# A nanobody against a bacterial PadR regulator

The target, a bacterial transcription regulator PadR N-terminal domain-containing protein: MKKPAAPLTPAVFHILLALADGPLHGYAIMQAVEESAGPTPPMGPGTIYGSLQRMEEAGLVKELPAPGDDRRRTFALQPAGRRALAGEAERLARLTALVRSKRLVPDEA

The starting nanobody: DVQLVESGGGSVQAGGSLRLSCAASGKTYSIFAMGWFRQAPGKEREGVAAGGFLSTGTYYADSVKGRFTVSLDNAENTVYLQMNSLKPEDTALYYCAAGRPYEIDSVSESYFDYWGQGTQVTVSS

Backbone model:
Amino acid sequence: MKKPAAPLTPAVFHILLALADGPLHGYAIMQAVEESAGPTPPMGPGTIYGSLQRMEEAGLVKELPAPGDDRRRTFALQPAGRRALAGEAERLARLTALVRSKRLVPDEA
Amino acid sequence: DVQLVESGGGSVQAGGSLRLSCAASGKTYSIFAMGWFRQAPGKEREGVAAGGFLSTGTYYADSVKGRFTVSLDNAENTVYLQMNSLKPEDTALYYCAAGRPYEIDSVSESYFDYWGQGTQVTVSS
Repeated sequence: MKKPAAPLTPAVFHILLALADGPLHGYAIMQAVEESAGPTPPMGPGTIYGSLQRMEEAGLVKELPAPGDDRRRTFALQPAGRRALAGEAERLARLTALVRSKRLVPDEA
Repeated sequence: DVQLVESGGGSVQAGGSLRLSCAASGKTYSIFAMGWFRQAPGKEREGVAAGGFLSTGTYYADSVKGRFTVSLDNAENTVYLQMNSLKPEDTALYYCAAGRPYEIDSVSESYFDYWGQGTQVTVSS
């Protein structure tokens, strides 16, 4: 039986989620993460950019070659990053199904 | 290169608590995991606890489960070991280690490329 994968850190998960629809500049990634993760726990620029560097070294994302004069760094999902995101999405779907099965809203009576 | 600096060791009576810290500096983006090993006199070095920067998975030796908690701070490139309910057999030189495993399902020395000098923990009865 395969050992279940551990959850991604919030920073890694939300960065992957931000890049799911295409490459983004680092600032756009930061904005998307703030929107999807919310303010708690706060994820500052250091955490987000540090995670991007580790994710690139790990092969989850890749910095795209900058066209000519563009100094903004753009990042895209790699196949391994997409697989990691999909695995986390599947884990969340299972947890959501379990929560729904517990009848947490008692106003039927 | 990555340099590791441990702190927080010391002496405590059985039942007490200590918190170890280890900060990484240098090429910190090249490490994905940090953890703690220990070596008691006359014994082989053993893995104690480890965690990752990319996932929330953690590993604990059976002898410390429920008493020790490892945690990582991505922004500070730091690993902590909160040691509670300390026993005399926890007396050892504790080493911080850092390496590249993406998932933590064991604490093998071969996963870790960088090592601190160690910090002494002494638990008296």

The site combined an N-terminal loop of the target, Ala6 to Thr9, with a helical surface that included Val12, Gly50, Gln53, Arg54, Glu57 and Ala58. The nanobody laid CDR2 along the loop, while CDR1 and two framework asparagines gathered around the target's Arg54.

All structures and outcomes here were computed, not measured, with each effect judged by comparing predicted interfaces. Each trial modified the parent, the best design up to that point. Substitutions always refer to the nanobody, and both chains are numbered sequentially, without an antibody numbering scheme.

## The target's N-terminal loop

In the first trial, S55T outperformed the starting design in silico by a wide margin and became the parent. Ser55 in CDR2 had only grazed the target from Ala6 to Thr9, whereas threonine packed against Ala6. Its extra methyl group probably supplied a small nonpolar contact, and its branching may have steadied CDR2.

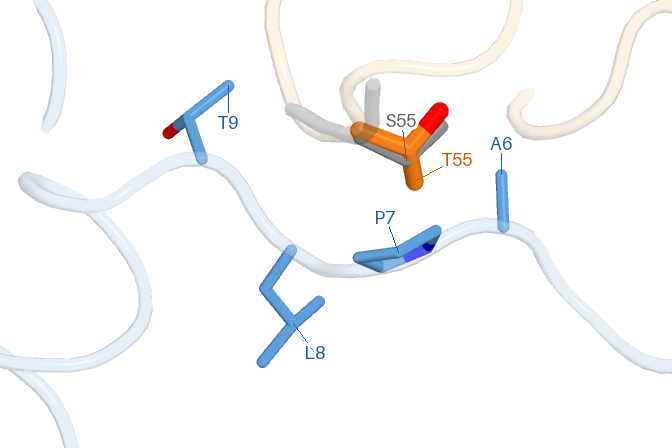
S55T beside target Ala6 to Thr9, with the old side chain gray, the new one orange and target residues blue. Throughout, dashed lines are the polar contacts of just the one model drawn; only those that persist from model to model count as bonds in the text.

T55A/T56S was predicted to bind far more weakly, and the model could not place it reliably. The parent's Thr56 had hydrogen-bonded to the backbone of target Pro7 and packed against Thr9. Both substitutions removed branching from this stretch, so their effects could not be separated.

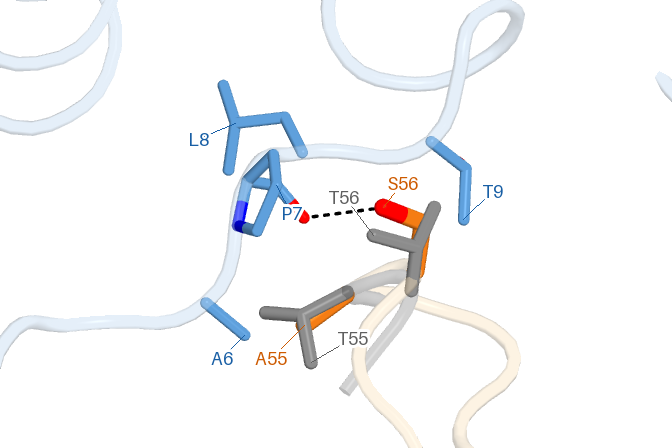
T55A/T56S with target Ala6, Pro7, Leu8 and Thr9.

E103D, in CDR3, performed about as well as the parent in silico and was not kept. Glu103 had formed a salt bridge with target Lys2 and packed against Ala5. The shorter aspartate instead hydrogen-bonded to the backbone of Ala6, while the nanobody's Tyr102 picked up target Leu60. Either the exchange was even or these peripheral contacts mattered little.

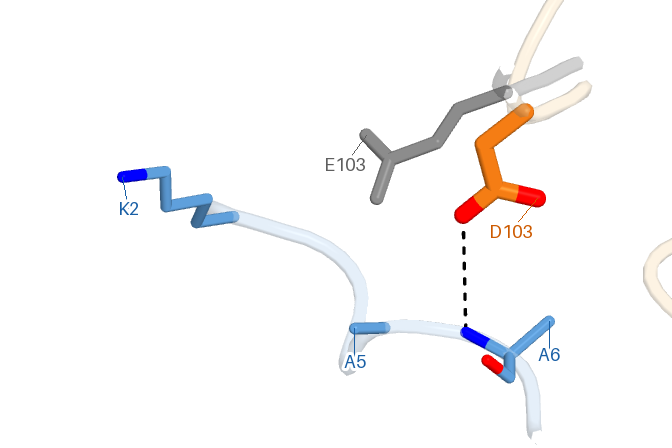
E103D with target Lys2, Ala5 and Ala6.

T55Q underperformed in silico. Glutamine still packed against target Ala6 and even added a hydrogen bond to its backbone, so the contacts did not explain the loss. A long, flexible side chain may cost more to order than compact threonine.

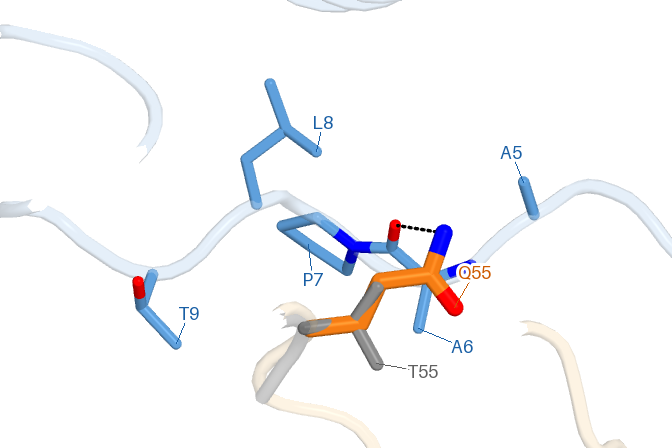
T55Q alongside target Ala5 to Thr9.

## The helical face around target Arg54

Y29D, in CDR1, was predicted to bind more weakly. Tyr29 had lain across the target's Gly50, Gln53 and Arg54 and hydrogen-bonded to Gln53. Aspartate gave up these contacts and sat near target Glu57, probably adding charge repulsion to the loss of packing.

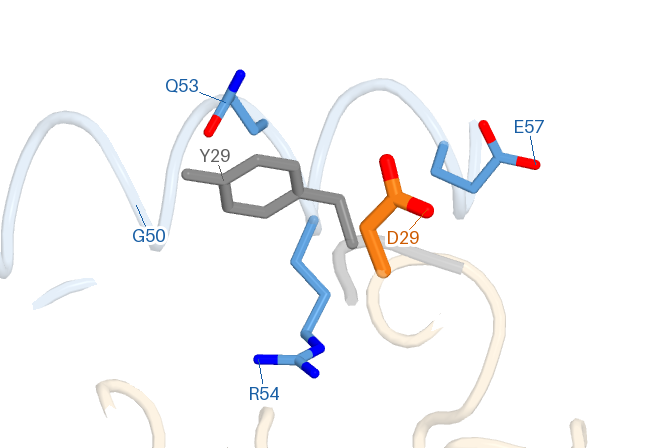
Y29D with target Gly50, Gln53, Arg54 and Glu57.

Y29V/I31V underperformed severely in silico, with no dependable binding pose. Ile31 had bonded to target Arg54 through its backbone, which valine could in principle also do. That made the lost tyrosine ring the likelier cause, though this trial did not isolate it.

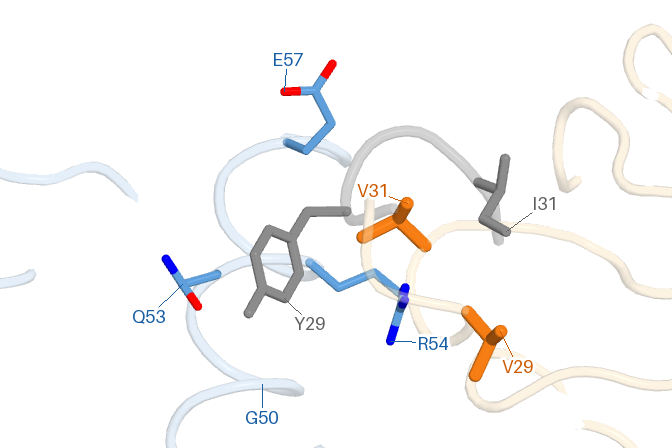
Y29V/I31V laid onto the parent's pose, with target Gly50, Gln53, Arg54 and Glu57.

Y29L alone was also predicted to bind much more weakly, and its placement was uncertain. Hydrophobicity was apparently not enough. A glycine such as the target's Gly50 leaves a shallow patch on a helix, which a flat ring may cover better than a branched side chain.

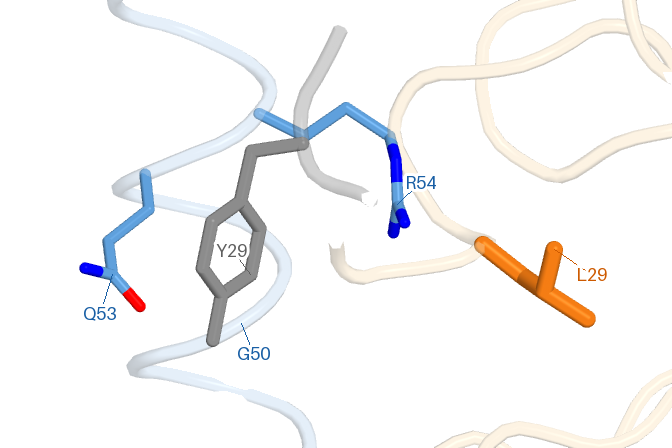
Y29L laid onto the parent's pose, with target Gly50, Gln53 and Arg54.

F53D, in CDR2, greatly underperformed in silico and gave no reliable complex. Phe53 had packed against target Arg54. An acid might seem a natural partner for arginine, but this one already had hydrogen-bond partners in the nanobody, and what it needed here was probably a broad surface to rest against.

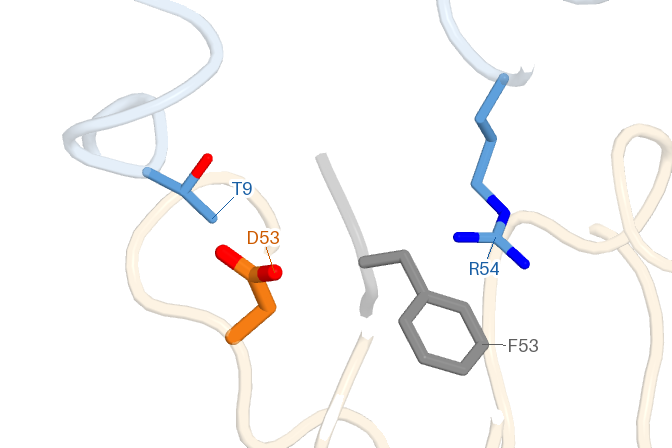
F53D laid onto the parent's pose, with target Thr9 and Arg54.

For Y29F/T55S, the prediction was much weaker binding. Phenylalanine still packed against target Gln53 but lost the hydrogen bond and the contacts with Gly50 and Arg54, while Ser55 again only skimmed the target's loop. Because T55S undid the large gain of the first trial, the tyrosine hydroxyl's own contribution remained unclear.

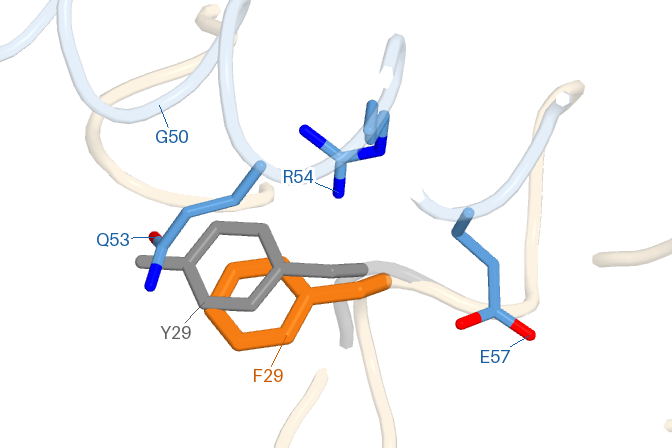
Y29F with target Gly50, Gln53, Arg54 and Glu57.

## Between the loop and the helices

L54N underperformed heavily in silico, leaving the pose unresolved. The nanobody's Leu54 had bridged the two parts of the site, pairing its backbone with that of target Thr9 while its side chain packed against Val12 and Arg54. Asparagine is similar in size, but its amide probably suited this largely nonpolar setting poorly.

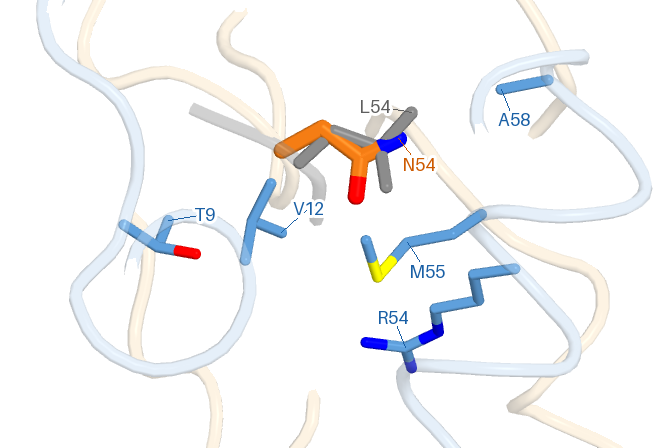
L54N with target Thr9, Val12, Arg54, Met55 and Ala58.

## The rim near target Glu57 and Ala58

T28V/Y102I was predicted to bind more tightly and became the new parent. Val28 kept the backbone hydrogen bond that Thr28 had made to target Arg54. In CDR3, Tyr102 had made no consistent contact, whereas isoleucine packed against target Ala58; meanwhile the nanobody's Leu54 slipped off Arg54. The new nonpolar contact was a plausible source of the gain, but neither substitution was tested alone.

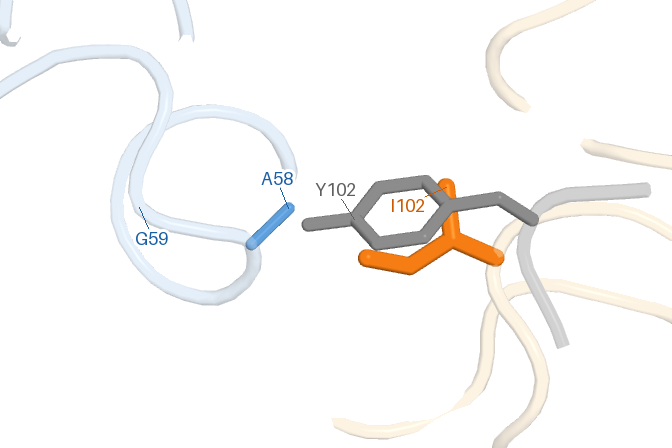
Y102I with target Ala58 and Gly59.

F32A left predicted binding essentially unchanged and was not carried forward. Phe32 had packed against target Arg54, Glu57 and Ala58, and alanine made no lasting contact. Rearrangement may have compensated: the nanobody's Leu54 gained packing against target Arg54 and Met55, and its Asn74 bonded to target Ser51, although its Thr55 left Ala6. A residue with extensive contacts thus proved replaceable in the model.

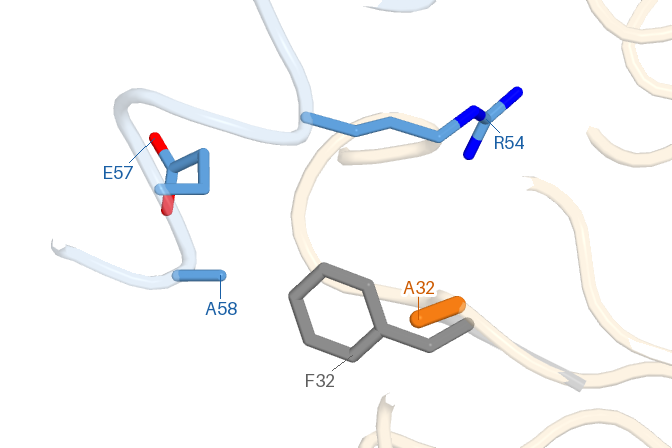
F32A with target Arg54, Glu57 and Ala58.

## CDR1 and CDR2 across the site

F53W/T55S markedly underperformed in silico. Tryptophan still packed against target Arg54, and serine against Ala6, so the contacts offered little explanation. Serine at 55 had already fared much worse than threonine, and the larger ring could not be judged separately.

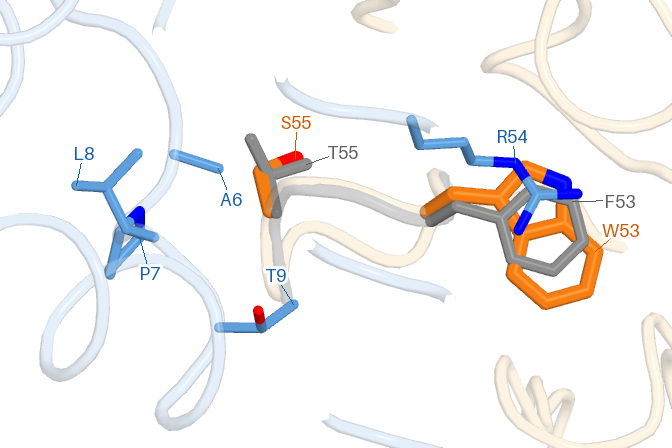
F53W/T55S with target Ala6 to Thr9 and Arg54.

Y29Q/S30G was predicted to bind more weakly. Gln29 packed against target Glu57, abandoning the tyrosine's patch, and Gly30 replaced serine's packing on Glu57 with a backbone hydrogen bond. The nanobody's Val28 lost its bond to target Arg54, while its Leu54 and Asn74 gained contacts. CDR1 seemed to have shifted, through loss of the ring, glycine's flexibility or both.

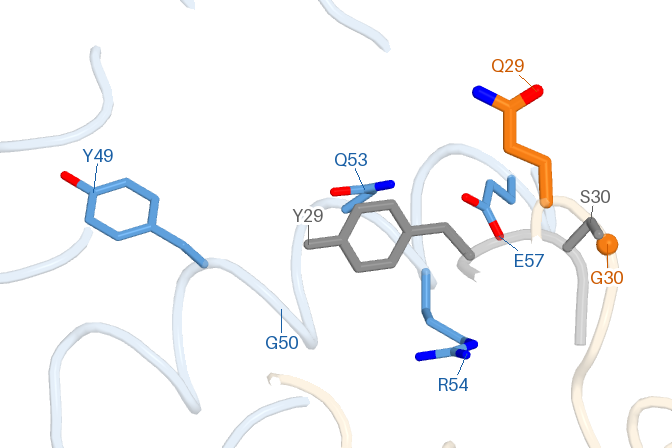
Y29Q/S30G with target Tyr49, Gly50, Gln53, Arg54 and Glu57.

G52L outperformed the parent in silico and took its place. Neither glycine nor leucine at this CDR2 position made a stable contact with the target, but the nearby Thr55 now packed against target Leu8. The effect was presumably indirect, with leucine restricting CDR2 or supporting it from behind.

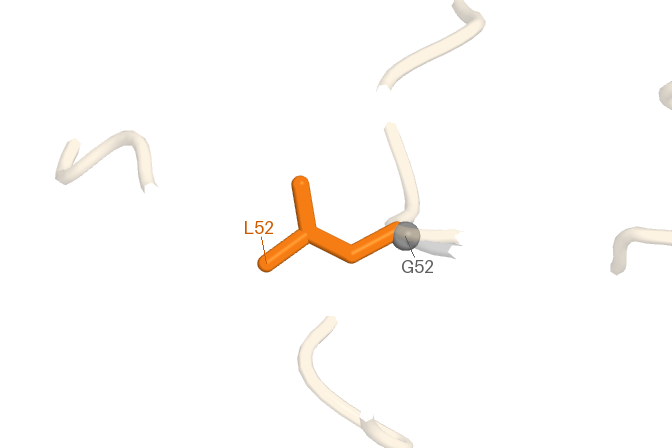
G52L, with no target residue close enough to be drawn.

G57D underperformed this new parent in silico. The nanobody's Gly57 had just brushed target Ala6. Aspartate packed against it, but Thr55 lost its contact with target Leu8. A side chain here may have nudged CDR2 out of its preferred shape.

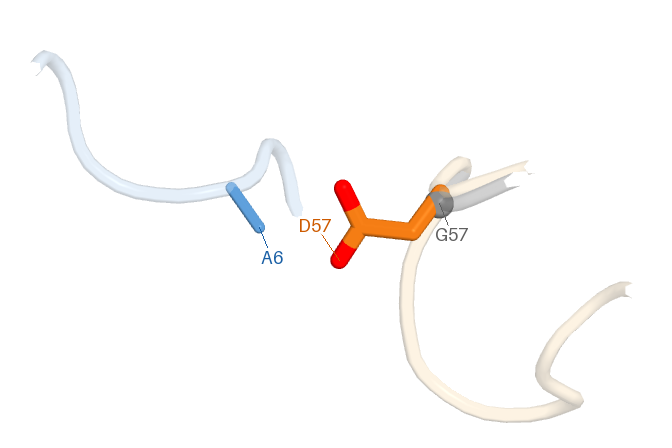
G57D beside target Ala6.

With L54Q, predicted binding was far weaker and no trustworthy pose emerged. In this parent, Leu54 packed against target Val12 and kept its backbone bond to Thr9. Glutamine fared as the shorter asparagine had, which suggested that polarity was more of a problem than reach.

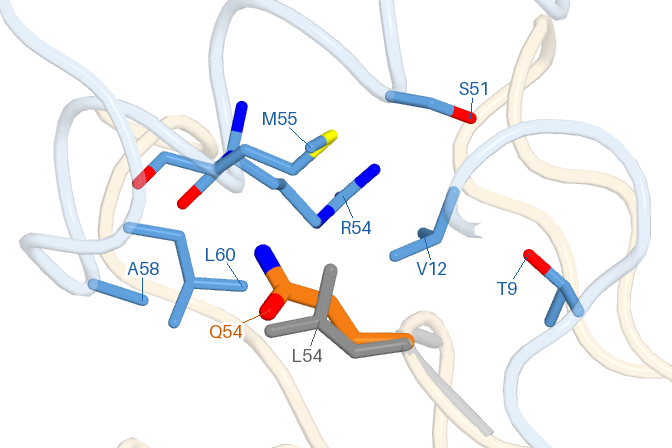
L54Q laid onto the parent's pose, with target residues including Thr9, Val12, Arg54 and Met55.

F32I/T56V was predicted to bind more weakly. Ile32 retained only the packing against target Arg54, and the nanobody's Asn74 gained a bond to target Ser51. Val56 kept the backbone pairing with target Pro7 and packed against Pro7 and Thr9, but had no hydroxyl for threonine's side-chain bond to Pro7. Since F32A had been tolerated in an earlier parent, that hydroxyl was the likelier loss, though it was not isolated.

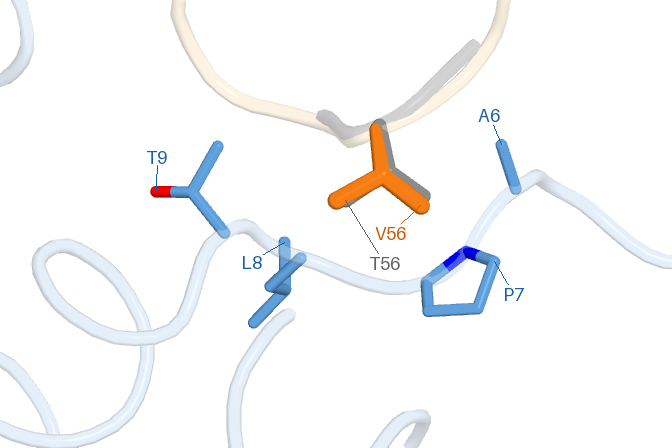
T56V with target Ala6, Pro7, Leu8 and Thr9.

I31N/L54S underperformed by a wide margin in silico and could not be placed with confidence. The parent's Ile31 had bonded to target Arg54 through its backbone, and its Leu54 had covered target Val12. The result matched the other polar replacements of Leu54, but Asn31 may also have contributed.

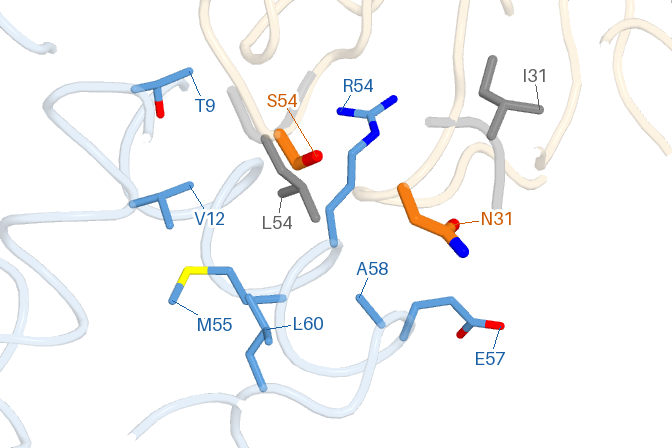
I31N/L54S laid onto the parent's pose, with target residues including Thr9, Val12, Arg54 and Glu57.

## The resulting interface

The best design carried T28V/G52L/S55T/Y102I. It was predicted to bind far more tightly than the starting nanobody, with a confidently modelled interface.

Its sequence: DVQLVESGGGSVQAGGSLRLSCAASGKVYSIFAMGWFRQAPGKEREGVAAGLFLTTGTYYADSVKGRFTVSLDNAENTVYLQMNSLKPEDTALYYCAAGRPIEIDSVSESYFDYWGQGTQVTVSS

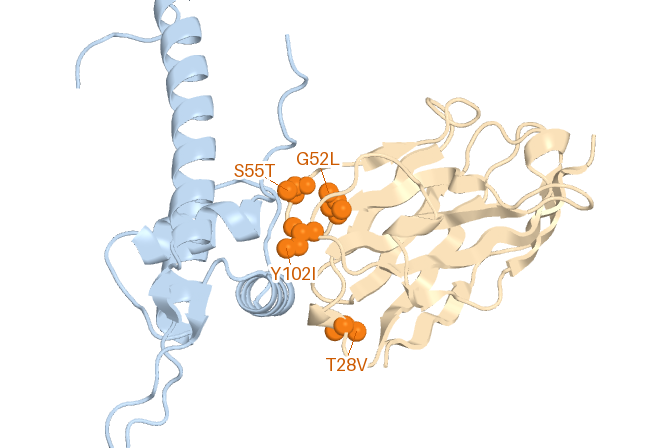
The whole final complex, with the target pale blue, the nanobody pale orange and side chains that differ from the start as orange spheres.

On the helical face, the predictions favored surrounding the target's Arg54. The nanobody did so with hydrogen bonds from the backbones of Val28 and Ile31 and from framework Asn74 and Asn77, the latter two untested. Tyrosine was preferred at nanobody position 29, lying over target Gly50, Gln53 and Arg54, and phenylalanine at 53. Isoleucine at 102, against target Ala58, was favored together with valine at 28, while positions 32 and 103 each tolerated a substitution.

Along the target's N-terminal loop, the predictions favored a closely fitted CDR2 with backbone bonds to Pro7 and Thr9. That meant leucine at 52 as likely support, nonpolar leucine at 54 against target Val12, compact threonine at 55, probably threonine with its hydroxyl at 56, and glycine at 57. They argued against polar side chains at 54, serine or glutamine at 55, aspartate at 29, 53 or 57, and giving up the tyrosine at 29.